Editing a nanobody against a Rubrobacter DUF6883 protein

The target is a DUF6883 domain-containing protein from Rubrobacter, possibly just one domain of it: MGTGEPHPRSLPNYEAALLPEGKVRYPLRHPTKHHPFATLGFSEERGNWRELRAEIVEALPVHPATFRESTEWGRVYYVDIVIDGPAGKAAPARTGWIYLYGEDFRRLTTLYVKTTQWRRWEREGRI

The starting nanobody, numbered sequentially along its chain, is: QVQLQESGGGLVQAGGSLRLSCAASGSTYTLDYMGWYRQAPGKEREQVAGIWDDGETSYADSVKGRFTISRDNDTVYLQMNSLKPEDTAVYYCAAMQESEDEDGHLTFYWGQGTQVTVSS

All structures and binding effects described here are computed, and none has been measured.

What happens when the nanobody takes W52F+S58Y+A95M? Predicted binding is weaker. The step shrinks one aromatic side chain in CDR2, adds another, and lengthens a small residue in CDR3. The model cannot place either this variant or the starting design reliably on the target, so no contact explains the loss. The starting design remains the parent sequence, the one on which the next step builds.

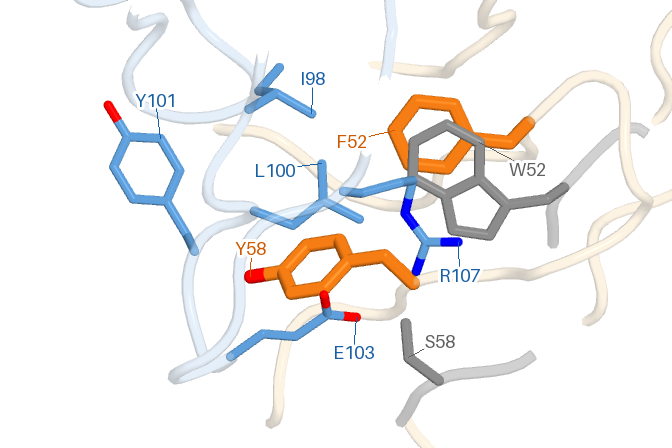
Binder edits W52F+S58Y are shown with old side chains in gray, new ones in orange, and target I98, L100, Y101, E103 and R107 in blue. These views use one predicted model apiece and draw its polar contacts as dashes; the text follows the consensus of the predictions, so the two can differ.

How does L106N+F108W fare in CDR3? It underperforms in silico and is dropped. A hydrophobic leucine becomes a polar amide and a phenyl ring becomes a larger indole, but the binding geometry stays unresolved.

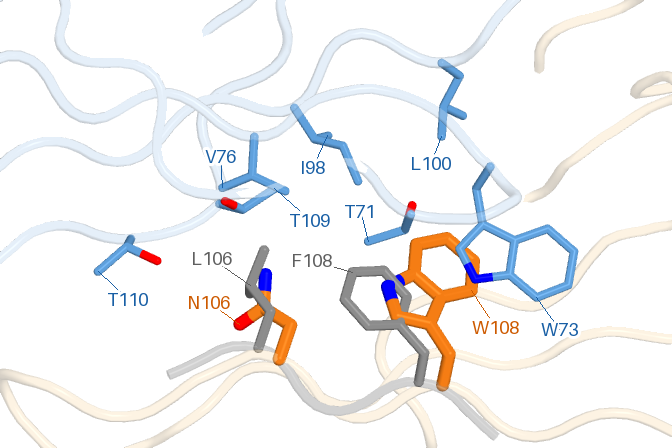
Binder edits L106N+F108W appear with target T71, W73, V76, I98 and T109.

What does W52Y+E100S do? The predicted effect is negative, so the parent sequence stands. Putting tyrosine in CDR2 while removing a negative charge from CDR3 yields no dependable complex to interpret.

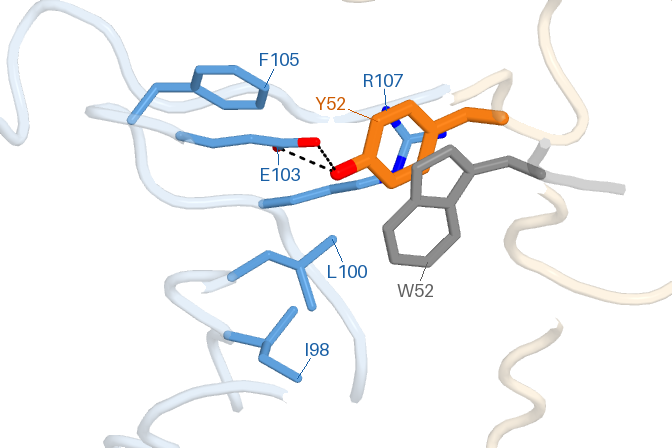
Binder edit W52Y is drawn with target I98, L100, E103, F105 and R107.

How does the model judge S58Y+G104D+L106F? The combination is computed to be unfavorable and is set aside. CDR2 gains a ring, and CDR3 gains both a ring and an acid. With the placement uncertain, the loss cannot be traced to any one of them.

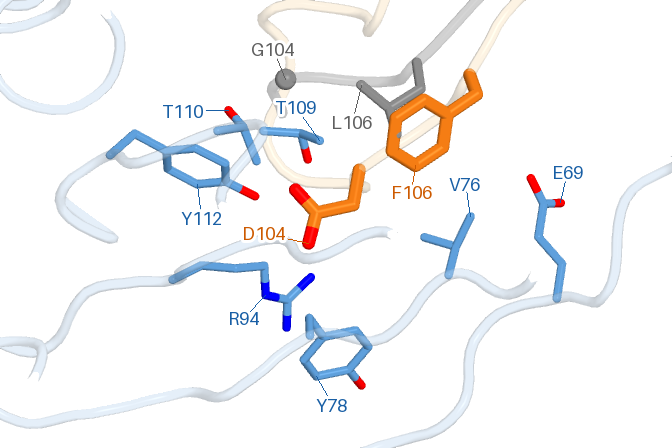
Binder edits G104D+L106F are shown with target V76, Y78, R94, T109, T110 and Y112.

What comes of L106Y+F108I? This variant is less likely to bind, by the model, and is not kept. It reverses the order of an aliphatic and an aromatic side chain in CDR3, without producing trustworthy contacts.

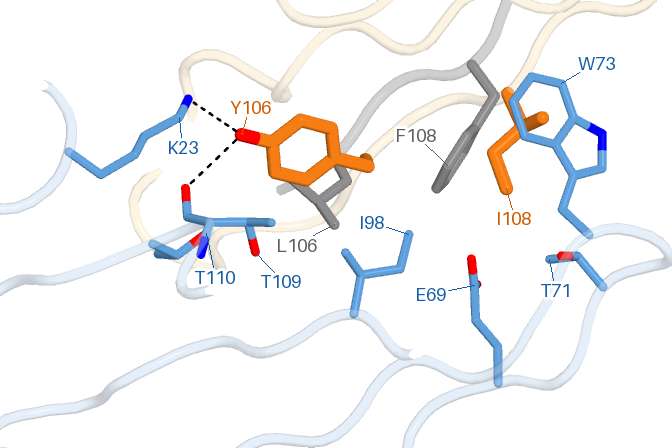
Binder edits L106Y+F108I appear with target T71, W73, I98, T109 and T110.

What is the effect of W52Q+G104N? Predicted binding weakens, and the parent sequence is unchanged. Polar amides replace a broad CDR2 ring and a flexible CDR3 glycine, and how the nanobody would sit on the target remains unclear.

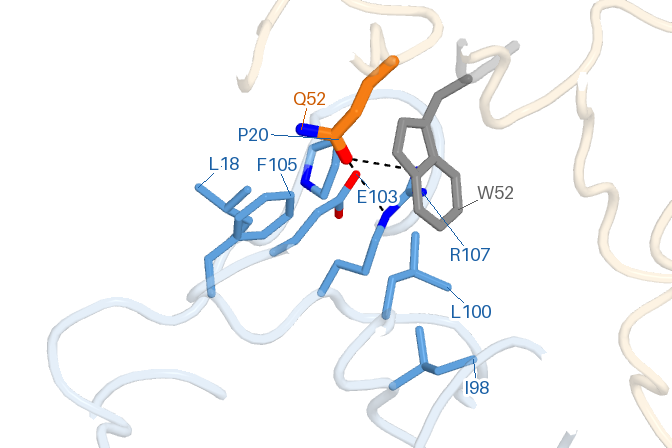
Binder edit W52Q is drawn with target I98, L100, E103, F105 and R107.

How does D103I+G104Y compare? It underperforms the parent sequence in silico and is discarded. CDR3 loses a charge and gains hydrophobic bulk, but the modelled complex is too uncertain to supply a reason.

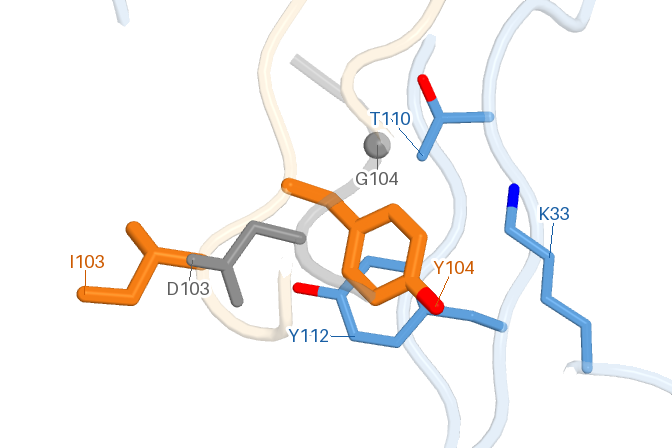
Binder edits D103I+G104Y are shown with target K33, T110 and Y112.

What happens with E56Q+D103V? Predicted binding is stronger, and the nanobody now settles into a well-defined position. In CDR2, Q56 rests against target F105 and hydrogen-bonds to target R107. In CDR3, V103 lies against target Y112. Both edits remove a negative charge, and neutral side chains plausibly suit these aromatic neighbors better, though the step does not separate their contributions. This design becomes the parent sequence.

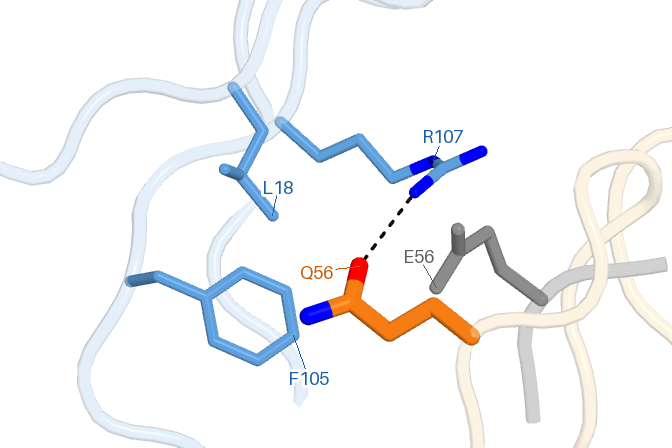
Binder edit E56Q appears with target L18, F105 and R107.

What follows from Q56S+G104D, in CDR2 and CDR3? The predicted effect is strongly negative, and neither edit is kept. In the parent sequence, Q56 engages target F105 and R107, while G104 only grazes target Y78 and T110. After the edits, the model can no longer place the nanobody reliably. Serine may be too short to do glutamine's job, but there are no new contacts to show which edit is responsible.

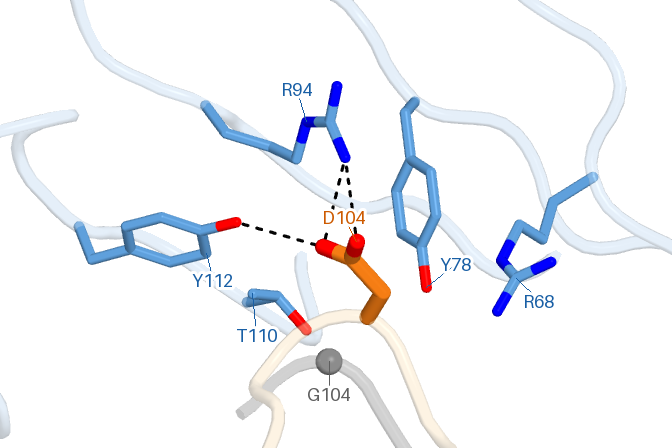
Binder edit G104D is drawn with target R68, Y78, R94, T110 and Y112.

How does M96I+E98V fare in CDR3? It is computed to be favorable, and both edits join the parent sequence. Where M96 touched target W73, the branched I96 meets both W73 and L100, a natural fit for a hydrophobic patch. E98 had a salt bridge to target K23 and a hydrogen bond and close contact with target T110, whereas V98 leans on target T109.

Nearby, binder E100 gains contact with target Y26, including a backbone hydrogen bond, and the backbone of binder D101 bonds to target K33. Binder V103 leaves target Y112. The loop seems to settle differently, which may repay the lost salt bridge.

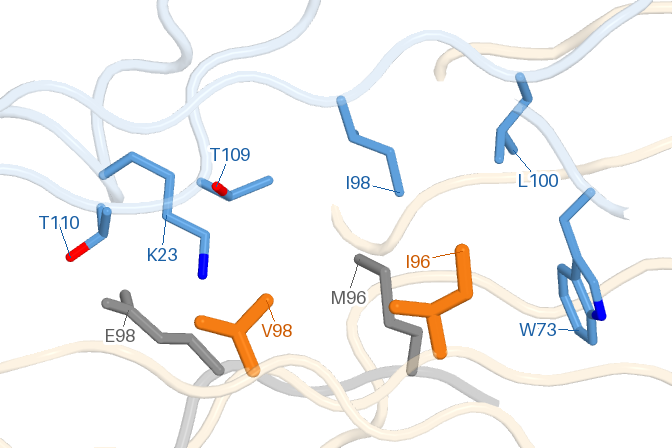
Binder edits M96I+E98V are shown with target K23, W73, L100, T109 and T110.

What does D32Y+V98E+H105R do? The design is far less likely to bind, by the model, so the parent sequence stays. In CDR1, Y32 trades aspartate's salt bridge to target K23 for packing against target K23 and T109, plus hydrogen bonds to target R107 and the L108 backbone. In CDR3, E98 pairs with target K23 in place of valine's contact with T109, and neither histidine nor arginine at 105 has a steady partner.

Binder E100 and L106 also lose their packing against target Y26 and V76, respectively. A disturbed CDR3 may therefore outweigh the new CDR1 contacts.

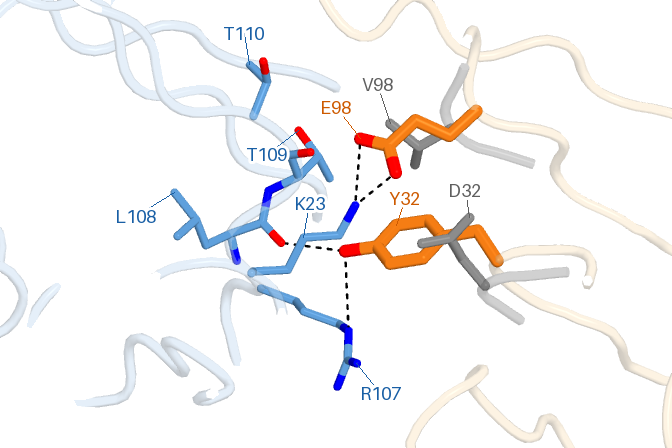
Binder edits D32Y+V98E appear with target K23, R107, L108, T109 and T110.

What comes of A95L+D101Q in CDR3? Predicted binding is weaker, and the pair is dropped. A95 brushed target W73, but the larger leucine finds no lasting contact. Q101 loses the backbone hydrogen bond that D101 made to target K33. The binder also gives up E100's backbone bond to target Y26, E102's contact with target K33 and F108's with target I98. Such scattered losses suggest a change in loop shape.

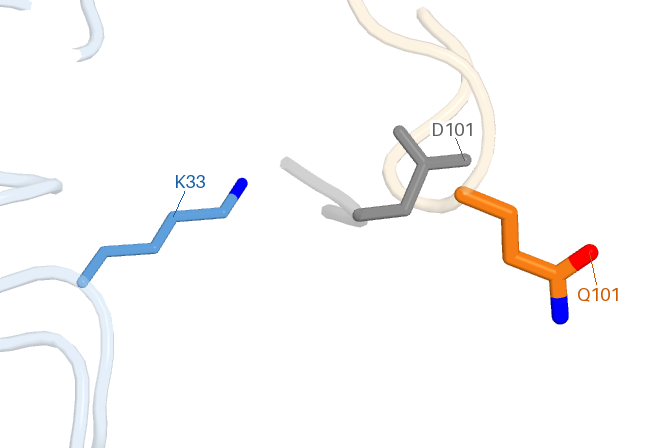
Binder edit D101Q is drawn with target K33.

How does D32Y+S58T+G104D fare, with an edit in each CDR? It outperforms in silico and becomes the parent sequence. Y32 gives up the salt bridge to target K23, lies against target K23, R107 and T109, and hydrogen-bonds to R107 and the target's L108 backbone. T58 keeps serine's packing and hydrogen bond with target E103. Where G104 merely skimmed target T110, D104 sits against it and bonds to it through the backbone. D104 also forms a salt bridge with target K33 and hydrogen bonds to target Y26 and the L111 backbone.

Elsewhere, binder E100 and E102 gain hydrogen bonds to target H30 and T32, respectively, and V103 returns to target Y112. Binder Q56, V98 and E102 lose their respective packing against target L18, T109 and K33. Both D32Y and G104D appeared in losing steps, so their value probably depends on, or was masked by, the accompanying residues.

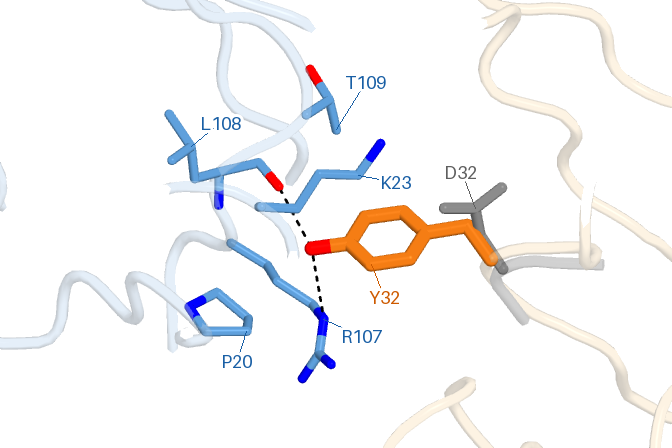
Binder edit D32Y is shown with target P20, K23, R107, L108 and T109.

What is the effect of Y33R+A94S, in CDR1 and CDR3? The step is computed to be unfavorable and is not carried forward. Y33 lay against target W73 and L100. R33 keeps L100 and gains a salt bridge to target E103, but leaves W73, and S94 loses alanine's contact with that same ring. Binder W52 loses its contact with target I98 and its hydrogen bond to E103, and E100's backbone bond to target H30 disappears. The new charge pair apparently cannot make up for the lost packing and bonds.

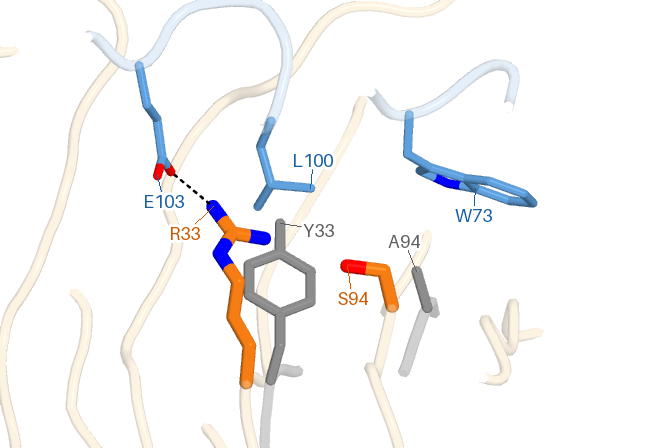
Binder edits Y33R+A94S appear with target W73, L100 and E103.

What happens with Q56S+S99D, in CDR2 and CDR3? Predicted binding is much weaker, and the parent sequence is retained. S56 still hydrogen-bonds to target R107 but lacks glutamine's contact with target F105. D99 loses serine's light touch on target Y26. Hydrogen bonds from binder Y32, W52 and E100 to target R107, E103 and H30, respectively, also vanish. New links from binder Q47 to target E103, and from E100 to target K23 and K33, do not compensate. Both steps containing Q56S fall sharply, which suggests that glutamine's reach matters, although neither isolates it.

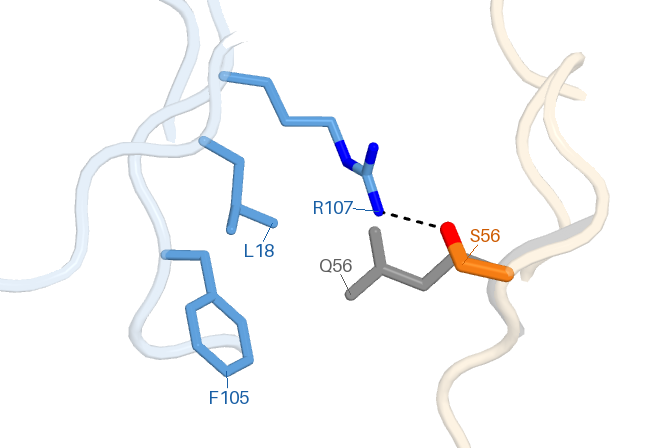
Binder edit Q56S is drawn with target L18, F105 and R107.

Which design comes out best? The one carrying D32Y+E56Q+S58T+M96I+E98V+D103V+G104D is far more likely to bind than the start, by the model, and has a well-defined predicted interface.

Its sequence is: QVQLQESGGGLVQAGGSLRLSCAASGSTYTLYYMGWYRQAPGKEREQVAGIWDDGQTTYADSVKGRFTISRDNDTVYLQMNSLKPEDTAVYYCAAIQVSEDEVDHLTFYWGQGTQVTVSS

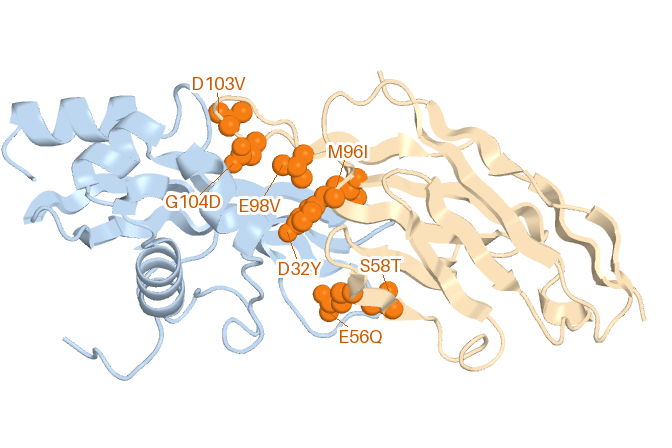
The final complex is shown with the target in pale blue, the binder in pale orange, and side chains that differ from the start as orange spheres.

What does this target want from a binder? The predictions favor aromatic and aliphatic cover for target W73, supplied by binder Y33, A94, I96 and F108 together with framework Y37 and W110. Next to it, target E72 pairs with framework R45. Around target R107, they favor binder tyrosine at 32, tryptophan at 52, acids at 53 and 54, and a glutamine at 56 that also reaches target F105. A small hydroxyl side chain at 58 serves target E103.

In CDR3, the favored pattern is valine at 98 and 103, aspartate at 104 facing target Y26 and K33, leucine at 106 against target V76 and T109, and a loop shape that preserves the backbone hydrogen bonds of E100 and D101.

Because the edits came in groups, the cautions are inferences. The predictions lean against shortening Q56, replacing W52, L106 or F108, restoring the acid at 98, enlarging A95, or putting polar side chains in place of Y33 and A94, even when doing so gains a salt bridge.